Side-chain swaps in a minibinder against a Clostridium DUF3888 protein

Let's begin with a tyrosine. It sits on a strand of our target, a DUF3888 domain-containing protein from Clostridium, and offers both a ring to pack against and a hydroxyl for hydrogen bonding. Facing it is a minibinder of 71 residues.

Here is the target: MMLLRPTIQQGVDDYYKRYFTETPGVGSGPVEILDIRKDSNGGYDITVNVLPYYGPHNSVGKDQMLLYVTENSTEIKSFQHLESYEIYGSYQDYIIQWPPS

And here is the starting binder: NPSVTITAREMVLDKDGILFIFEVTVGDDVYRVSIRLPFDQPPNETIITTFEDDDGNEYTIELKVRDKDDN

The two are predicted to dock like this:
């Protein structure tokens, strides 16, 4: 048994590491499934939106990922930053630079 | 009409497929429904599942799966 949320977290970490000293988490946050496509090799392309956050619920962005999933592998094929949200309180200390909006 | 939202609570991978556990919010109430996407025999287009709220109303959840080469 393997969960896909760690793969999603890896994509978030890879994107945000140049912007924040601590990357935001996907945790148990909402994941929206936008599209699912199958190929002839038994794989699925899954497009998702996620809202990475700090602390209780300070969402920092809305991000879209294309995941490729097979019985043997998971990978992120693309990542698109859609929106940036305001960061509050002590979490402002994480900011190196703002992502482009 | 009550508001309805759907998010993926869990996406669990095993050798046979992907198990989605969706969290469906209807008004103030939250329901969980499961849909499995097999690797061996992928569904043709749409997987359908149902659930009932506490009042006996039935809801249908559809998960559409398209071929990667379709436009």
């Amino acid at each position: 048994m393997m969960l896909l949320r760690p793969t999603i977290q890896q994509g978030v970490d890879d994107y945000y590491k140049r912007y924040f000293t601590e990357t935001p988490g996907v945790g148990s946050g909402p994941v929206e499934i936008l599209d699912i496509r199958k190929d002839s090799n038994g794989g699925y392309d899954i497009t998702v939106n996620v809202l990475p956050y700090y602390g209780p619920h300070n969402s920092v962005g809305k991000d879209q990922m294309l995941l490729y999933v097979t019985e043997n592998s998971t990978e992120i094929k693309s990542f698109q930053h859609l929106e940036s949200y305001e960061i509050y309180g002590s979490y402002q200390d994480y900011i190196i630079q703002w992502p482009p909006s | 009409n009550p508001s309805v939202t759907i998010t993926a609570r869990e996406m669990v991978l095993d050798k046979d497929g992907i198990l989605f556990i969706f969290e469906v919010t209807v008004g103030d109430d939250v329901y969980r429904v499961s849909i499995r996407l097999p690797f061996d025999q992928p569904p043709n287009e749409t997987i359908i599942t149902t659930f009932e709220d506490d009042d006996g109303n039935e809801y249908t959840i559809e998960l559409k799966v398209r071929d990667k080469d379709d436009n």

That tyrosine is the target's Tyr44, and the binder's Ile18, Leu37, Phe39 and Val65 gather around it. The binder's first strand makes backbone hydrogen bonds with target Met2, Leu4 and Val31, and its fifth does so with target Ile36 and Lys38. Every structure here, and every gain, loss or tie, is computed rather than measured. All swaps are in the binder, each variant built on the best design so far.

Variant 1. In the presence of Val12Pro + Arg66Asn + Lys68Arg, predicted binding appears greatly diminished. Beforehand, binder Val12 rests on target Met1 and Leu3, while binder Arg66 and Lys68 form salt bridges with target Asp35 and Asp45. Afterwards, the binder cannot be placed reliably, so we have no new contacts to read. Proline may distort the first strand, but we can't separate the swaps, and we keep the starting design.

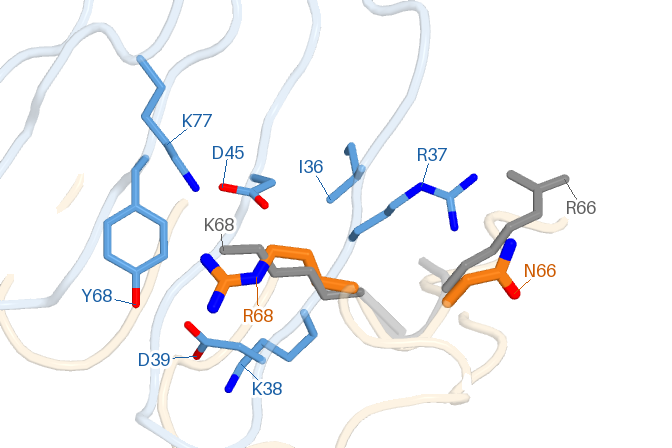
Lys68Arg and Arg66Asn are shown near target Arg37, Lys38, Asp39 and Asp45, with old side chains gray, new ones orange and target residues blue. Throughout, dashed lines are the polar contacts of just the one model drawn; the text follows the consensus of the predictions, so the two can differ.

Variant 2. As for Asp28Asn, the binder ends up with about the same predicted affinity as before. Neither side chain at this loop position makes lasting contact with the target, which probably explains why removing the charge matters so little. We stay with the starting design.

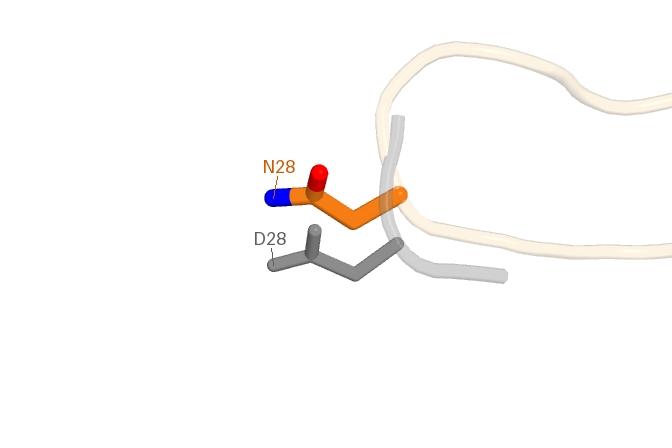
Asp28Asn is shown with no target residue close enough to draw.

Variant 3. For Glu45Thr, the prediction is improved binding relative to the best design so far. This fourth-strand position has no stable contact with the target before or after. Elsewhere, binder Asp67 gains a backbone hydrogen bond to target Arg37, so the effect may be indirect, though the contacts don't tell us how. We carry Thr45 forward.

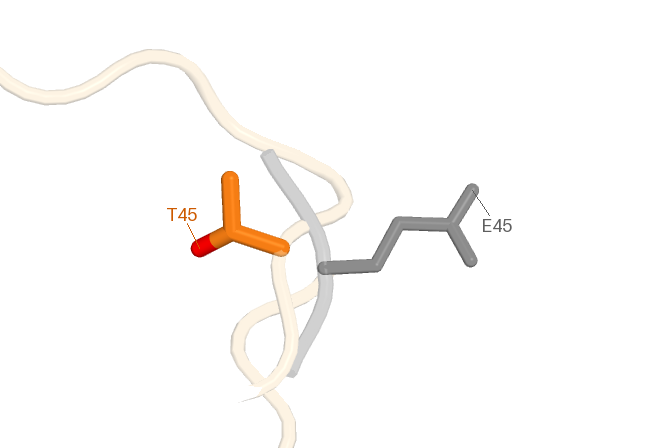
Glu45Thr is shown with no target residue in drawing range.

Variant 4. Met11Ile + Phe39Met + Arg66Lys sends computed affinity up. On the binder's first strand, Ile11 holds target Leu4 but loses Val31. In a binder loop, Met39 keeps target Tyr44, Thr70 and Glu71 while giving up Val69, and binder Lys66 preserves the salt bridge to target Asp35. Binder Leu13 now reaches target Glu71 and Asn72, perhaps because flexible methionine leaves it more room. This variant alone can't assign the credit, and all three swaps go forward.

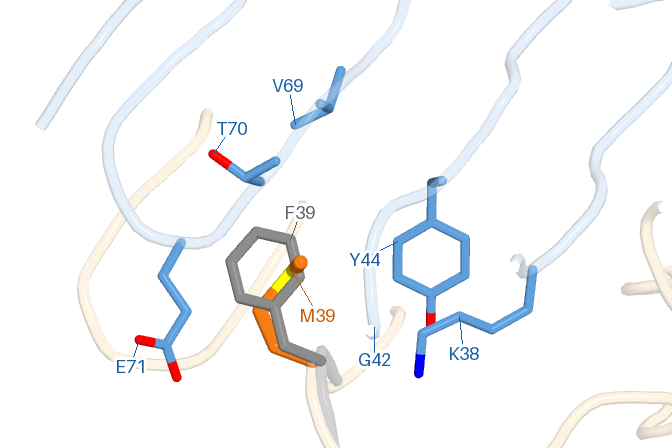
Phe39Met is shown among target Tyr44, Val69, Thr70 and Glu71.

Variant 5. With Val12Tyr + Ile18Leu + Lys64Arg in place, the binder plausibly binds worse, going by the prediction. Binder Tyr12 covers target Met1 and Leu3 as valine does, and binder position 64 only grazes target Ile36 either way. On the second strand, Leu18 keeps target Tyr44 but loses Val69, while binder Leu13 slips off target Asn72. Leucine's different branching may fit less snugly at position 18. We keep none of these.

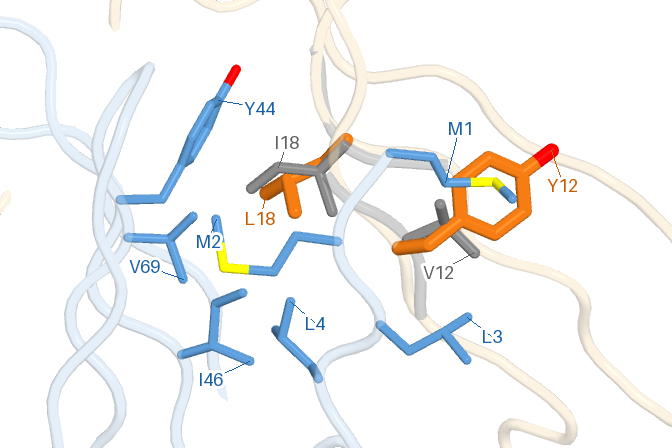
Val12Tyr and Ile18Leu are shown with target Met1, Leu3, Tyr44 and Val69.

Variant 6. In the presence of Met39Gln + Lys66Leu + Lys68Arg, modelled binding appears sharply diminished. Binder Gln39 keeps its backbone hydrogen bond but no longer nestles against target Tyr44, Thr70 and Glu71. Uncharged Leu66 forfeits the salt bridge to target Asp35. Binder Arg68 adds one to target Asp39, apparently too little compensation, and we drop the variant.

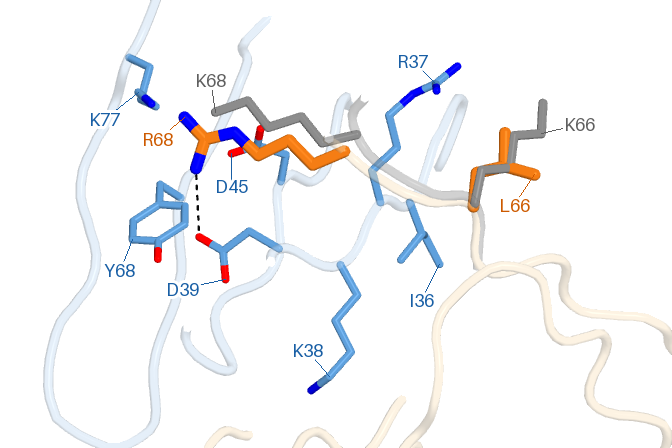
Lys68Arg and Lys66Leu are shown beside target Arg37, Lys38, Asp39 and Asp45.

Variant 7. As for Leu13Phe + Leu37Arg + Lys66Ser, the binder ends up binding far worse in the prediction. Binder Phe13 trades packing against target Met2 and Asn72 for Tyr44 and Thr70. On the third strand, Arg37 hydrogen-bonds to target Tyr44 but loses leucine's packing against that ring and target Ile36. Binder Ser66 has no charge to pair with target Asp35. Putting arginine in a greasy patch is one likely cost among several, and nothing is kept.

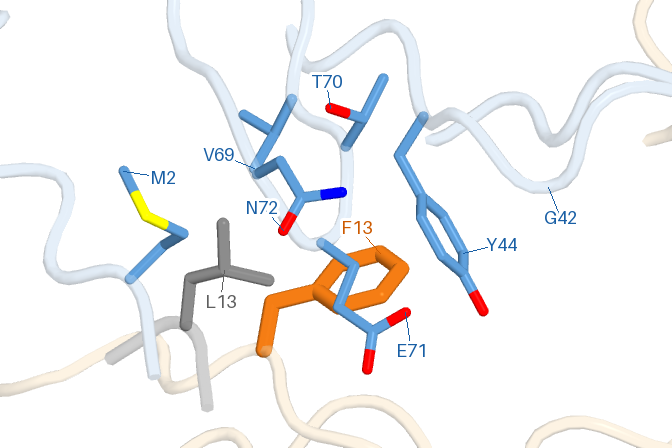
Leu13Phe is shown among target Met2, Tyr44, Val69 and Glu71.

Variant 8. For Ala8Asp, the computed verdict is weakened binding relative to the best design so far. This first-strand residue still touches target Val31 and Ile33, but its backbone pairing with Val31 is gone. A carboxylate probably sits poorly against these nonpolar neighbours, even with target Arg5 nearby. Alanine stays.

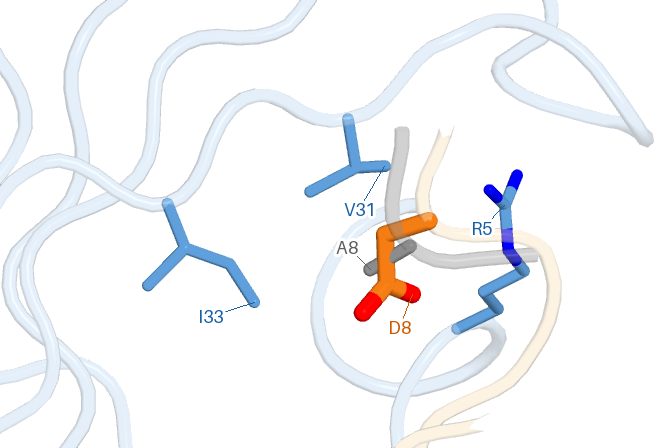
Ala8Asp is shown with target Arg5, Val31 and Ile33.

Variant 9. Ala8Gln + Leu13Gly + Gln41Asp sends predicted affinity steeply down. Binder Gly13 keeps its backbone bond to target Met2 but has no side chain to lay against target Met2, Val69, Glu71 and Asn72. Binder Gln8 loses the backbone bond to target Arg5, and loop residue Asp41 gives up hydrogen bonds to target Lys38 and Tyr44. Any of these losses could contribute, and we move on without the swaps.

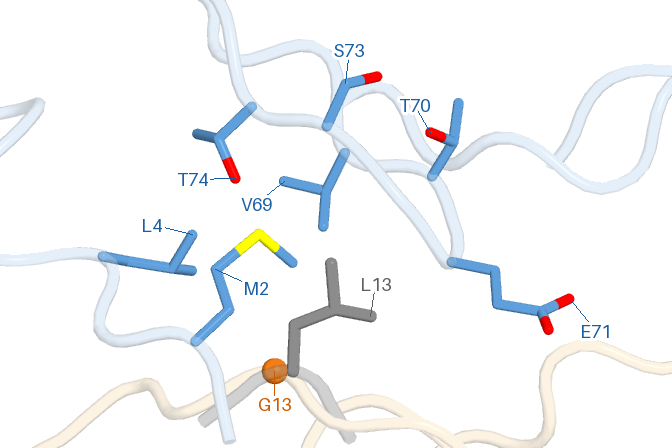
Leu13Gly is shown near target Met2, Val69, Glu71 and Ser73.

Variant 10. With Pro43Glu in place, the binder is expected to bind worse. Either residue in this loop only brushes target Lys38, so direct contacts explain little. Elsewhere, binder Leu13 gains target Ser73, while binder Gln41 loses its hydrogen bond to target Tyr44. Proline's rigidity may help shape the loop, and we retain it.

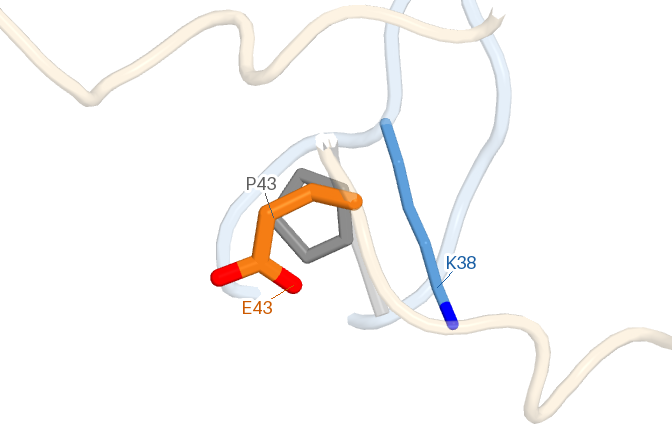
Pro43Glu is shown next to target Lys38.

Variant 11. In the presence of Asn1Ser + Ile11Met + Lys68Pro, predicted binding appears enhanced. Binder position 1 stays off the interface, and the restored Met11 regains target Val31. In the binder's tail, Pro68 touches only target Asp39, surrendering the backbone bond to target Lys38 and the salt bridge to Asp45, but also removing a positive charge near target Lys77. Some contacts elsewhere disappear too. Better packing at 11, less repulsion or a stiffer tail might outweigh the losses; we can't say which. This becomes the best design so far.

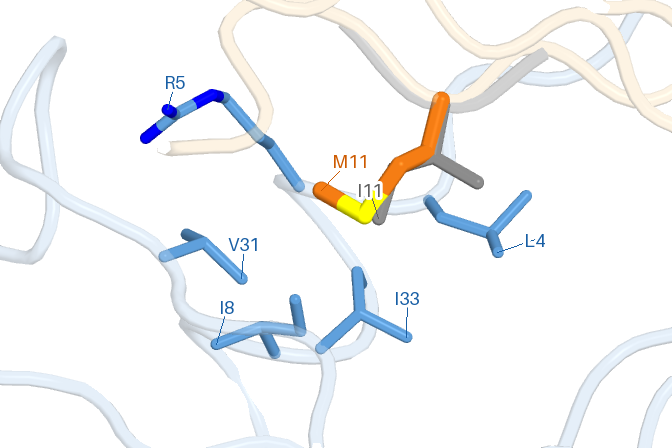
Ile11Met is shown with target Leu4, Ile8, Val31 and Ile33.

Variant 12. As for Ala8Ile + Leu13Glu + Gln41Leu, the binder ends up with far weaker modelled binding. Bulky Ile8 loses the backbone pairing with target Val31. Binder Glu13 puts a charge against target Met2 and Val69 and withdraws from Glu71, Asn72 and Ser73, possibly repelled by that glutamate. Binder Leu41 exchanges a backbone bond to target Lys38 for contact with Tyr44. We discard all three.

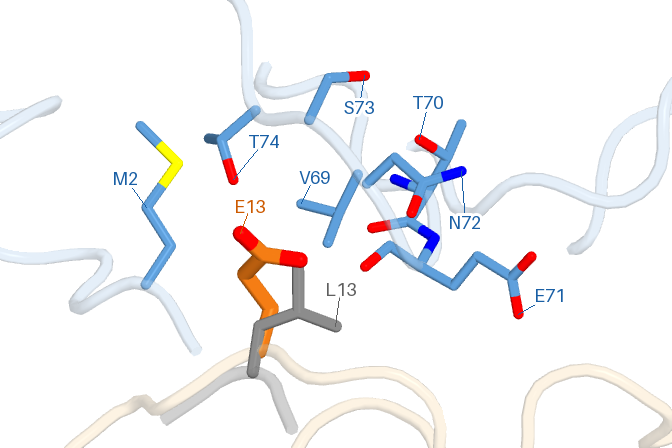
Leu13Glu is shown among target Met2, Val69, Glu71 and Asn72.

Variant 13. For Ala8Ser, the prediction is weakened binding relative to the best design so far. Serine keeps the backbone bonds to target Arg5 and Val31, and leans on Val31 as well as Ile33, so no lost contact explains this. My inference is that even a small hydroxyl is costly to bury here. We keep alanine.

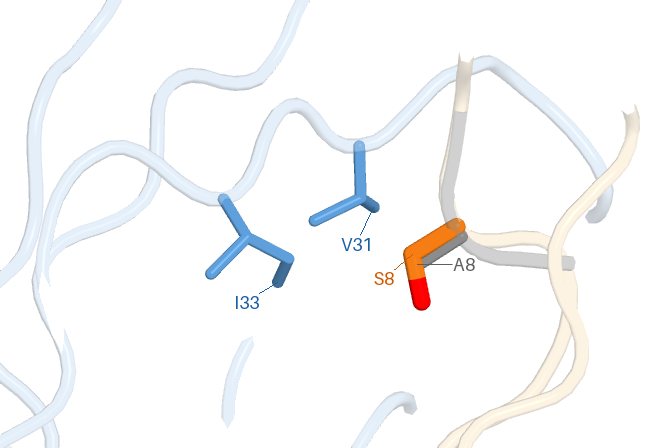
Ala8Ser is shown against target Val31 and Ile33.

Variant 14. Phe20Leu brings computed affinity down. From the binder's second strand, phenylalanine spans target Ile33 and Ile36, whereas leucine reaches only Ile33. Other contacts shift in both directions, but the simplest reading is that the larger ring covers this hydrophobic stretch better. Phe20 stays.

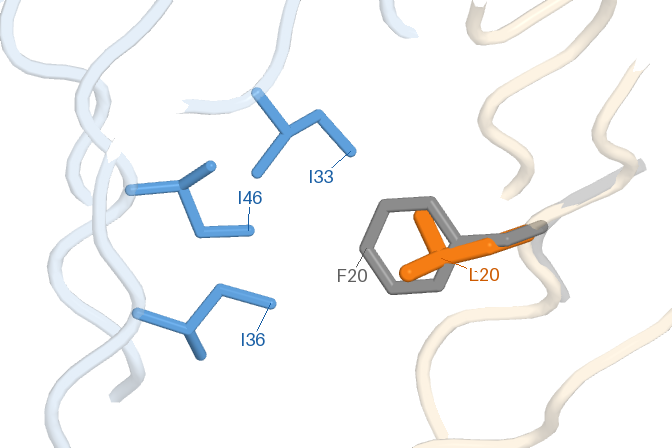
Phe20Leu is shown with target Ile33, Ile36 and Ile46.

Variant 15. With Met39Phe in place, the prediction is that the binder plausibly binds worse. The ring adds target Val69, and other contacts appear elsewhere, yet binder Leu13 loses target Glu71 and Asn72. Notice that this mirrors variant 4, now with the swap isolated. It suggests that a rigid ring here keeps Leu13 from that target loop. We hold on to methionine.

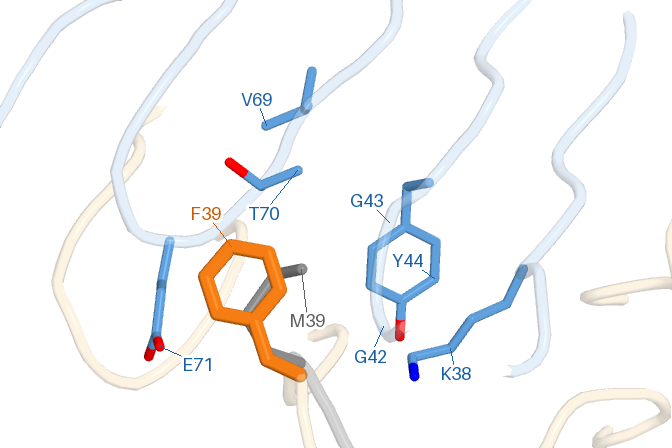
Met39Phe is shown among target Tyr44, Val69, Thr70 and Glu71.

Variant 16. In the presence of Met11Asn + Leu13Tyr + Asp14His, predicted binding appears severely diminished. Binder positions 11 and 13 lose both their packing and their backbone bonds to target Leu4 and Met2, while binder loop position 14 remains peripheral. This part of the first strand seems to peel away, perhaps because asparagine is too polar and tyrosine too large. These swaps are left behind.

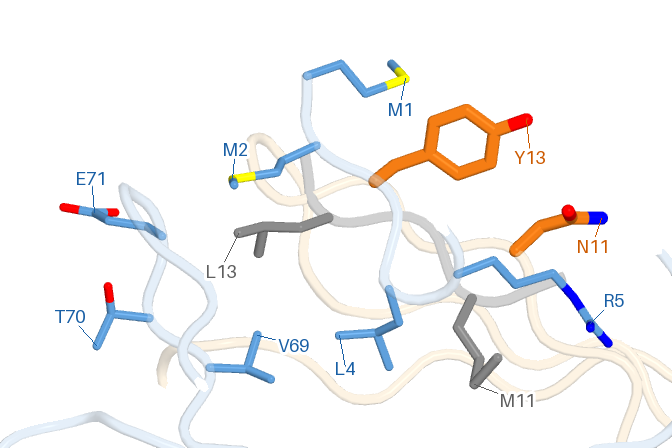
Leu13Tyr and Met11Asn are shown near target Met2, Leu4, Val69 and Glu71.

So the best design overall is variant 11, which is predicted to bind far better than the start and has a confidently modelled interface. It carries Asn1Ser + Phe39Met + Glu45Thr + Arg66Lys + Lys68Pro, with position 11 back at methionine.

Here is its sequence: SPSVTITAREMVLDKDGILFIFEVTVGDDVYRVSIRLPMDQPPNTTIITTFEDDDGNEYTIELKVKDPDDN

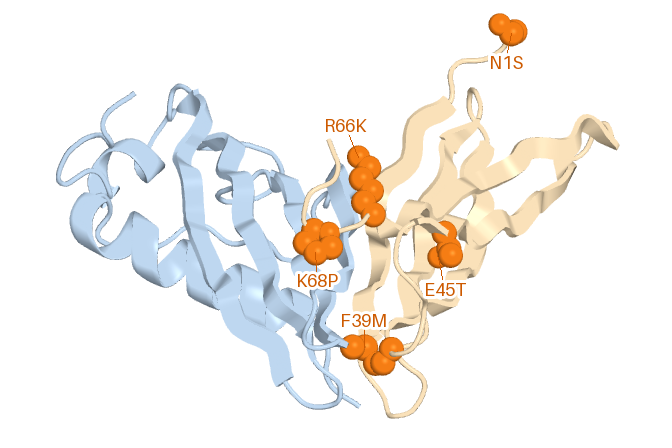
The whole final complex is shown with the target pale blue, the binder pale orange and side chains that differ from the start as orange spheres.

What, then, does this target want? The predictions favor backbone pairing through the binder's first and fifth strands, supported by well-fitted nonpolar side chains. Along the first strand, that means a small alanine at 8, beside target Val31 and Ile33, and methionine at 11 against target Leu4, though isoleucine also appears in an improved design. Leucine seems to suit position 13, linking target Met2 to Val69 and the loop beyond. Every variant replacing it fares far worse, although always with other swaps alongside.

In the middle, the predictions favor binder Phe20 across target Ile33 and Ile36, and flexible methionine over phenylalanine at binder position 39, next to target Tyr44. They also favor proline at binder position 43. On the less certain evidence of combined swaps, they favor binder Ile18 by target Val69, binder Leu37 against target Tyr44, and a positive side chain at binder position 66 facing target Asp35.

They argue against polar or charged groups in the hydrophobic positions, and against changes that loosen the first strand's pairing. And a swap that adds contacts can still lower predicted affinity, so always ask what it does to its neighbours.